# A nanobody against a helical site on a bacterial cytoplasmic protein

A glutamate projects from a helix near the end of the target, a bacterial cytoplasmic protein, and the nanobody binder gathers its second binding loop, CDR2, around it. Beside it lies a nonpolar patch of phenylalanine and leucine. All structures and binding changes described here are computed predictions, not experimental observations.

Target sequence: MTTLDELFFRLSRSRFRQRFHLGAKERDYCFSKGKTLIASHATDFIAQRLAPAEPANDGKQTPMRGHPVFIAQHATATCCRGCLEKWHHIGQHRLLSDDEQRYIVEVILRWLENDLLKSP

Starting nanobody: QVQLVESGGGVVQPGRSLRLSCAASGFTNGLILAGWYRQAPGKQRELVASITILLGRTNYADSVKGRFTISRDNSKNTMYLQMNSLKPEDTAVYYCAKLKYGNGGNKMYWGQGTQVTVSS

Predicted structure:
């Protein structure tokens, strides 16, 4: 069983995943909206865009910038079902369970917090 | 105006407990991390314990794990450090600190410090 610590260690070794960071606009958005709203947005995005058995535009459904959650999804490999399978061992072609959706949101929020701790 | 005021320090015998308090005022938004640092004479200031604001994740120096506990009371804007099983090597000035996002990046704010002396 993979813990979040093990996942984040593996992510730290990926040059591609390590390229993603919050810019000033995304950091300001996080602080202006607060944790409750950001968590709600992440939950909604995952339920609507990623959870379906066959998401629309799979592999391309998460924007590369804009909302801080989108950046976090790319940084944590929670941006598409293929990435979820490769990095998180969550199978494709079926609806994500409630537990899987909560796990994905937890990963996103932890990455956001870690990145907010860094100097911009 | 940002202020951090520590209290609860004193002189105690080895094996005893103390609880430090940190009252904060003048912080509005952008708080990222809160924590306790200590500095013994002739040594560099070191992290003792910290807690993240978004997710409440704690971190402890190896030398205090299992003996010290950081906590917050959000209703009173107060942070605590419960120090159990105190040892002579815990003797230091203890500072509360808060990391805040602001103009020009993240900035650490410090209290005045409170002396803790553990001796027989």
């Amino acid at each position: 069983m993979t813990t979040l610590d093990e996942l984040f260690f593996r992510l730290s070794r990926s040059r591609f995943r390590q390229r993603f960071h919050l810019g000033a606009k995304e950091r300001d958005y996080c602080f202006s909206k607060g944790k409750t709203l950001i968590a709600s947005h992440a939950t909604d995005f995952i339920a609507q865009r990623l959870a379906p058995a066959e998401p629309a535009n799979d592999g391309k459904q998460t924007p590369m910038r804009g909302h801080p959650v989108f950046i976090a999804q790319h940084a944590t490999a929670t941006c598409c079902r293929g990435c979820l399978e490769k990095w998180h061992h969550i199978g494709q072609h079926r609806l994500l369970s409630d537990d899987e959706q909560r796990y994905i949101v937890e990963v996103i929020l932890r990455w956001l917090e870690n990145d907010l701790l860094k100097s911009p | 105006q940002v202020q951090l005021v520590e209290s609860g320090g004193g002189v105690v015998q080895p094996g005893r407990s103390l609880r430090l308090s940190c009252a904060a005022s003048g912080f509005t938004n952008g708080l990222i991390l809160a924590g306790w640092y200590r500095q013994a004479p002739g040594k560099q200031r070191e992290l003792v314990a910290s807690i993240t604001i978004l997710l409440g994740r704690t971190n402890y120096a190896d030398s205090v794990k299992g003996r010290f506990t950081i906590s917050r009371d959000n209703s009173k804007n107060t942070m605590y450090l419960q120090m159990n099983s105190l040892k002579p090597e815990d003797t230091a000035v203890y500072y509360c600190a808060k990391l805040k996002y602001g103009n020009g990046g993240n900035k650490m704010y410090w209290g005045q410090g409170t002396q803790v002396t553990v001796s027989s």

Residues are numbered sequentially along each chain, without an antibody numbering scheme. The glutamate is target E113, met by binder T52, L54, L55 and R57. In CDR1, binder I32 rests on target F31, L116 and L117, while in CDR3, binder Y101 and N106 reach target R27 and its surroundings. Each step is compared with the parent sequence, meaning the best design so far, and every swap is in the binder.

## The leucines of CDR1 and CDR2

Swapping in L31I and L55R together is predicted to leave the nanobody a far weaker binder. In the parent sequence, binder L31 only grazes target F31, whereas L55 lies against target L109, R110 and E113 and hydrogen-bonds to E113 through its backbone. The variant has no reliable placement. An arginine beside target R110 could be repelled, but the two swaps cannot be judged separately. Neither is kept.

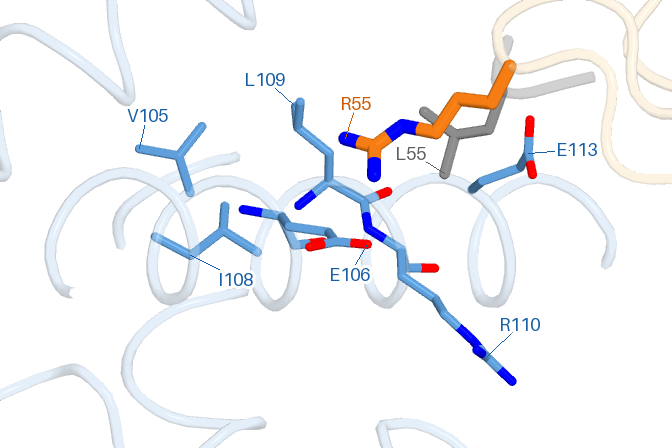
L55R overlaid on the parent's pose near target L109, R110 and E113, with the old side chain gray, the new one orange and target residues blue. Each close-up shows one of several predicted models, with close polar atoms joined by dashes; only those that persist from model to model count as bonds in the text.

## CDR3 beside the terminal proline

The model says G105L greatly strengthens the interface. Both glycine and leucine at this CDR3 position only brush target P120, and binder N106 loses its hydrogen bond to target R27, so the contacts do not explain the gain. One possibility is that replacing a flexible glycine steadies the loop. G105L joins the parent sequence.

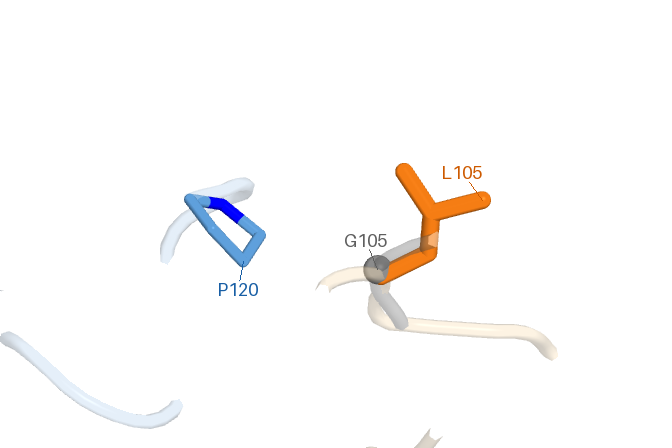
G105L beside target P120.

Taken alone, the L105K variant is expected to bind about as tightly as the parent sequence. Lysine skims target P120 just as leucine does. Since a charged and a nonpolar side chain serve equally, the previous gain probably owes little to hydrophobic burial. The parent sequence keeps L105.

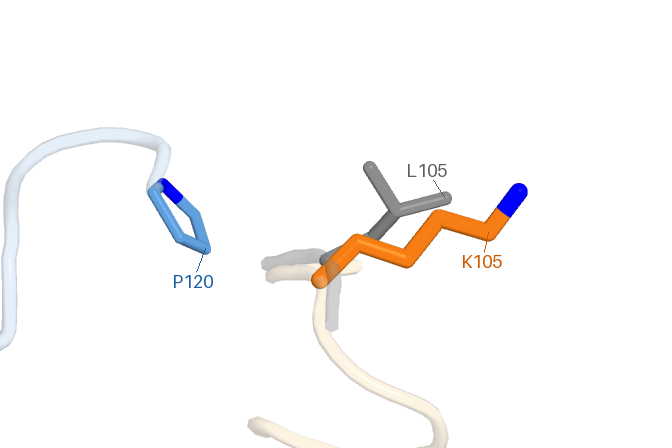
L105K beside target P120.

## The nonpolar patch and the glutamate

In terms of predicted binding, I32L with G56D puts the nanobody roughly on par with the parent sequence. In CDR1, L32 still meets target F31 and L116 but gives up L117. In CDR2, G56 has only a glancing contact with target E113, and D56 has no lasting partner. Both swaps may be mild, or their effects may cancel. Neither is carried forward.

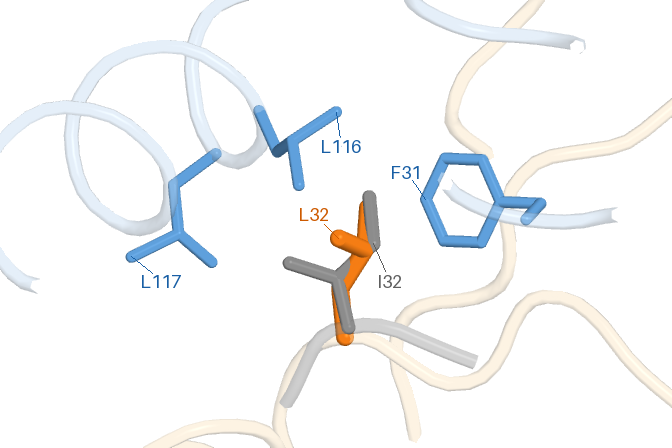
I32L with target F31, L116 and L117.

With R57D in place, modelled binding falls sharply. Binder R57 in CDR2 forms a salt bridge with target E113 and a hydrogen bond with target N114, despite sitting near the positive target R110. The aspartate variant cannot be placed with confidence and is dropped. Its shorter, negative side chain plausibly turns attraction to E113 into repulsion, outweighing any relief near R110.

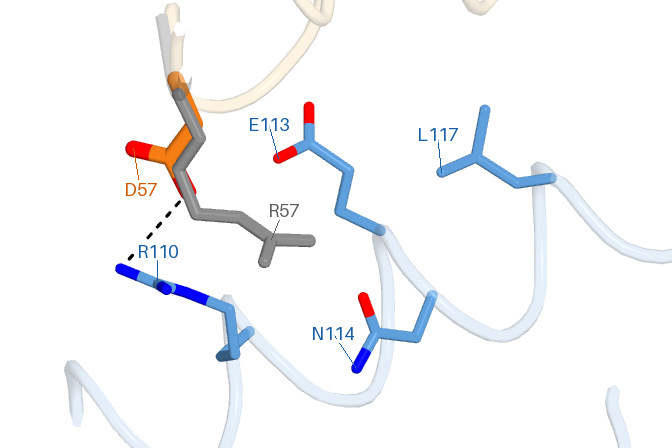
R57D with target R110, E113, N114 and L117.

## CDR3 along the target's tail

For binding to the target, the pair I53T and N106D is predicted to be strongly detrimental. Binder I53 in CDR2 scarcely reaches target K35 and E113. Binder N106 hydrogen-bonds to the backbone of target L116, L117 and K118 and leans on P120. The variant has no dependable pose. Those richer contacts make position 106 the likelier cause, though this step cannot show it. Both swaps are set aside.

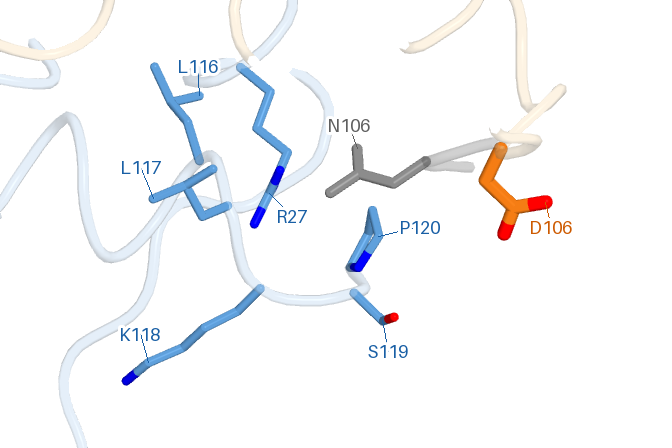
N106D overlaid on the parent's pose, with target R27 and L116 through P120.

Swapping in G104D is expected to make the nanobody bind far more weakly. This CDR3 glycine hardly meets target P120, yet the aspartate variant has no convincing bound arrangement, so lost contacts offer little explanation. Glycine can adopt backbone angles that other residues resist, and the loop may need that freedom here. G104 stays.

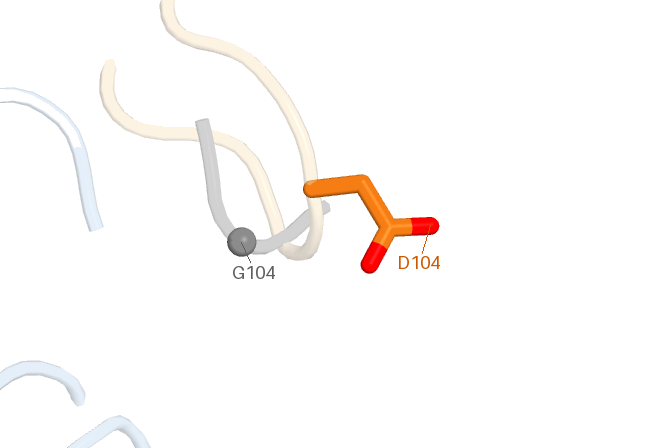
G104D, with no target residue near enough to be drawn.

According to the model, N106H weakens the interface. Histidine keeps the hydrogen bonds to the backbone of target L116 and K118 and rests against L117, K118 and P120, but the bond to L117 disappears. Binder I32 also loses its packing on target L116. The ring may fit the end of the helix less neatly than a small amide, and the swap is not kept.

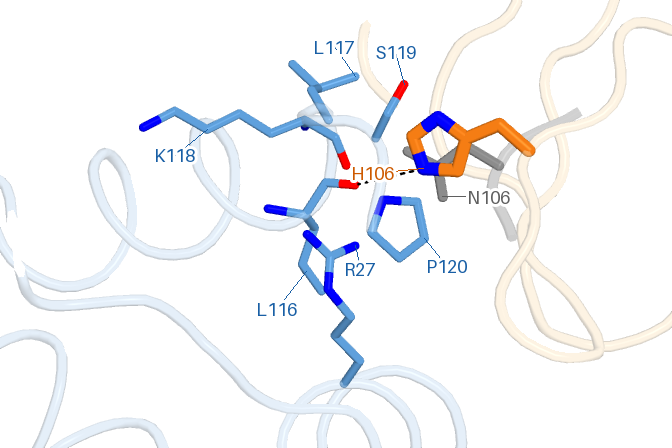
N106H with target R27 and L116 through P120.

On its own, G104R is predicted to bind far less tightly than the parent sequence. Arginine, like glycine, only grazes target P120, and binder N106 even regains its hydrogen bond to target R27. The contacts do not account for the loss. Opposite charges both fare badly here, which suggests that losing glycine is what matters, and G104 remains.

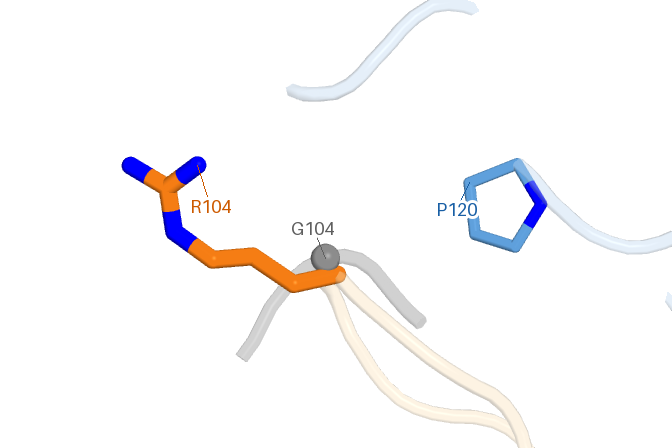
G104R beside target P120.

## CDR2 against the helix

In terms of computed binding, T52L makes the nanobody far inferior to the parent sequence. Binder T52 both touches target E113 and hydrogen-bonds to it, while the leucine variant has no trustworthy pose. Leucine is larger and has no hydroxyl, so it probably crowds the carboxylate while depriving it of a partner. T52 is retained.

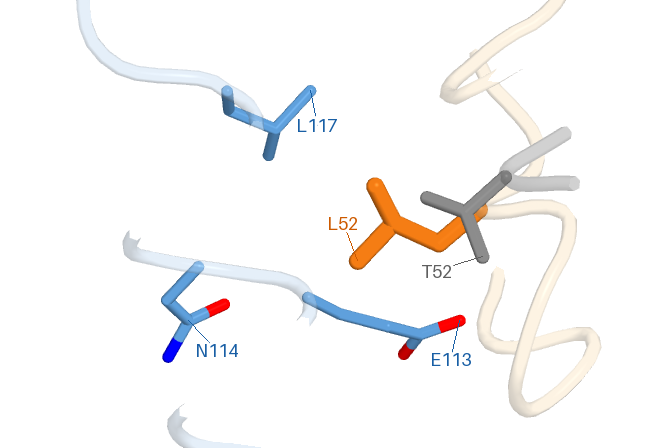
T52L with target E113, N114 and L117.

With T52H and L54Y in place, predicted binding drops steeply. The swaps replace both the threonine bonded to target E113 and a leucine that meets target K35 and E113 through packing and backbone hydrogen bonds. No reliable complex emerges. The preceding step makes extra bulk at position 52 a suspect, but neither swap is tested alone, and neither is kept.

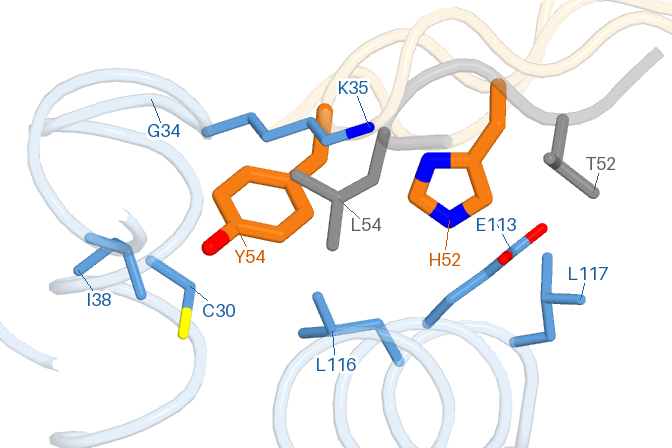
T52H and L54Y with target residues including K35, I38, E113 and L116.

## CDR3 at the end of the helix

For binding, G104W is computed to be highly detrimental. Glycine's faint contact with target P120 gives way to a variant that cannot be confidently positioned. Acidic, basic and aromatic replacements now all do much worse, consistent with a loop that needs glycine's flexibility or lacks room for a large side chain. The parent sequence is unchanged.

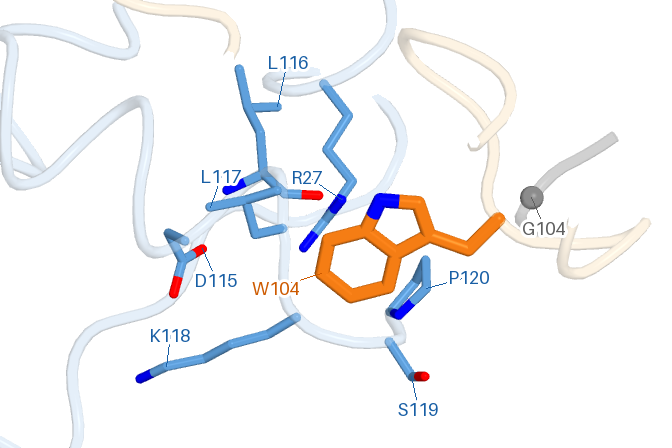
G104W overlaid on the parent's pose, with target R27 and D115 through P120.

Swapping in N106D by itself is predicted to give a far weaker binder. Again there is no dependable pose, so this swap does severe damage even without I53T. Asparagine can donate hydrogen bonds to the carbonyl oxygens exposed at a helix end, such as those around target L116 to K118. Aspartate has nearly the same shape but cannot donate, and its charge is probably unwelcome there. N106 stays.

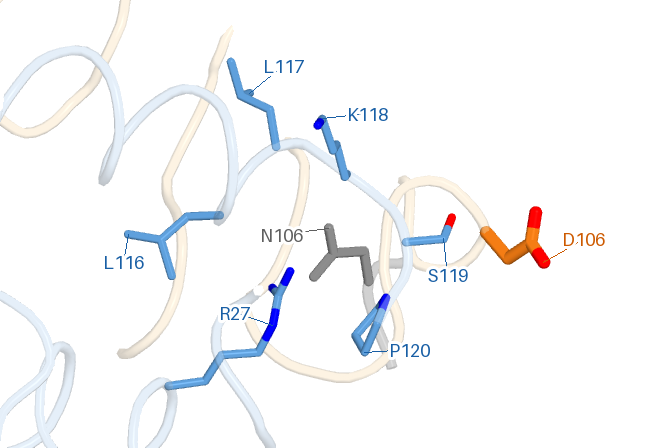
The single swap N106D overlaid on the parent's pose, with target R27 and L116 through P120.

## The rim of CDR2 and the target's tail

The model says I53Y strengthens the interface. Tyrosine, like isoleucine, makes only marginal contact with target K35 and E113. The differences appear elsewhere: binder R57 now packs against target R110, and binder N106 recovers its hydrogen bond to target R27. The benefit may therefore be indirect, through the way the loops sit. I53Y enters the parent sequence alongside L105.

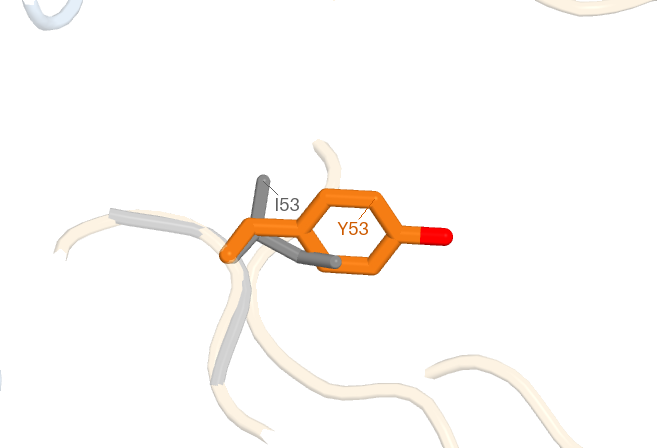
I53Y, with no target residue near enough to be drawn.

Taken alone, the N106Q variant is expected to bind less tightly than this parent sequence. Glutamine keeps the hydrogen bond to target R27 and lies against P120, but loses the bonds to the backbone of target L116 and K118. Binder I32 also slips off target L116. An extra methylene apparently puts the same amide out of register with the backbone, and N106 is retained.

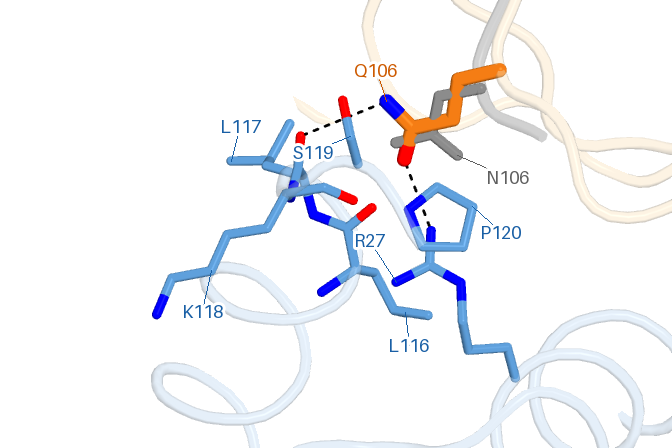
N106Q with target R27 and L116 through P120.

## The groove between the helices

In terms of predicted binding, L54W with L105K makes the nanobody superior to the parent sequence. Binder W54 keeps leucine's packing on target K35 and E113 and extends it to C30, I38, L112 and L116. Its backbone still bonds to E113, though no longer to K35. Binder K105 merely brushes target P120. Because L105K alone is about neutral in an earlier parent sequence, the gain probably comes from the broad indole ring spanning the helices. Both swaps are carried forward.

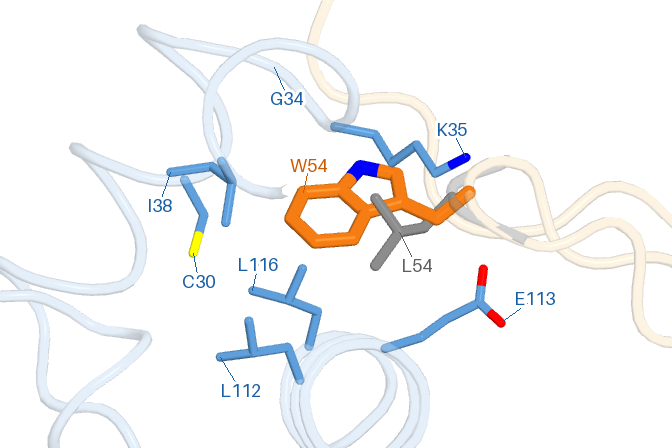
L54W with target C30, G34, K35, I38, L112, E113 and L116.

## CDR1 around the phenylalanine

With N29Y in place, modelled binding stays about level. Binder N29 hardly reaches target F31, whereas tyrosine settles against it. The added contact brings no clear benefit, perhaps because it lies at the edge of the interface, and the parent sequence keeps N29.

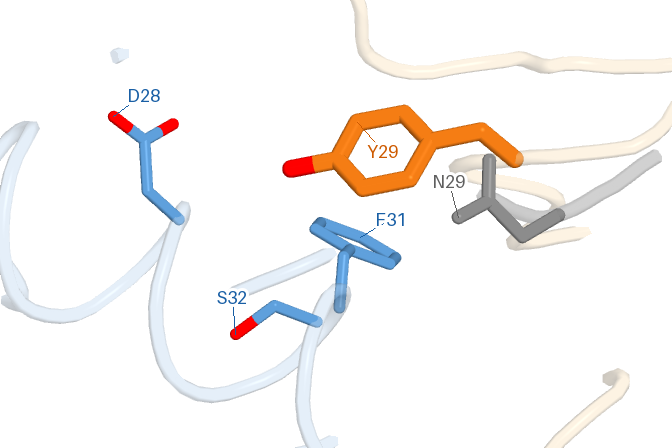
N29Y with target D28, F31 and S32.

For binding to the target, I32E is predicted to be detrimental. Binder E32 gains a salt bridge with target R27 and still touches F31 and L117, but loses isoleucine's contact with L116. The likely cost is holding a charge against a nonpolar patch, which the new ion pair does not appear to repay. I32 stays.

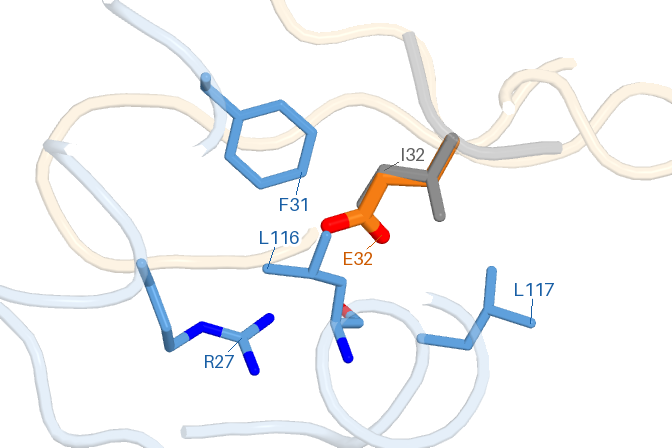
I32E with target R27, F31, L116 and L117.

## The whole interface

The best design in the series differs from the start by I53Y, L54W and G105K. It is predicted to bind far better than the starting nanobody, and its interface is modelled with confidence.

Final nanobody: QVQLVESGGGVVQPGRSLRLSCAASGFTNGLILAGWYRQAPGKQRELVASITYWLGRTNYADSVKGRFTISRDNSKNTMYLQMNSLKPEDTAVYYCAKLKYGNGKNKMYWGQGTQVTVSS

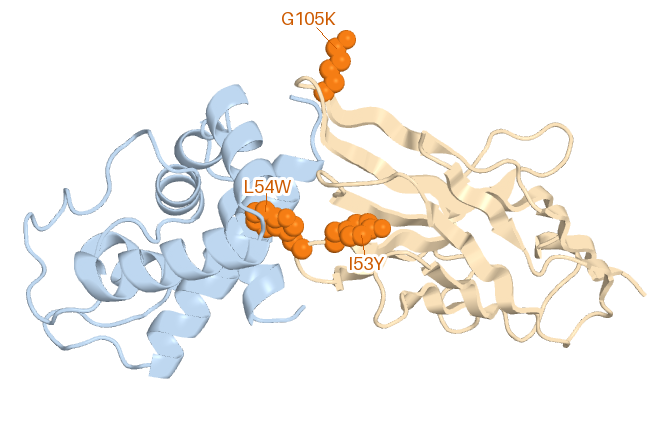
The final complex, with the target pale blue, the binder pale orange and the side chains that differ from the start shown as orange spheres.

The predictions favor a binder that surrounds target E113 with polar partners: a small hydroxyl side chain at position 52, arginine at 57, and the backbone of positions 54 and 55. Around these they favor nonpolar packing, with binder W54 between the helices, L55 along target L109 and R110, and an aliphatic residue at 32 on target F31 and L116. Tyrosine is preferred to isoleucine at 53 despite little direct contact. Binder L33 and Y101 also line the interface, although no step tests them.

In CDR3, the predictions favor glycine at 104, leucine or lysine over glycine at 105, and asparagine at 106 to meet the target's backbone where its helix ends. They argue against acidic side chains at binder positions 32, 57 and 106, bulkier residues at 52 or 106, and giving up the glycine at 104.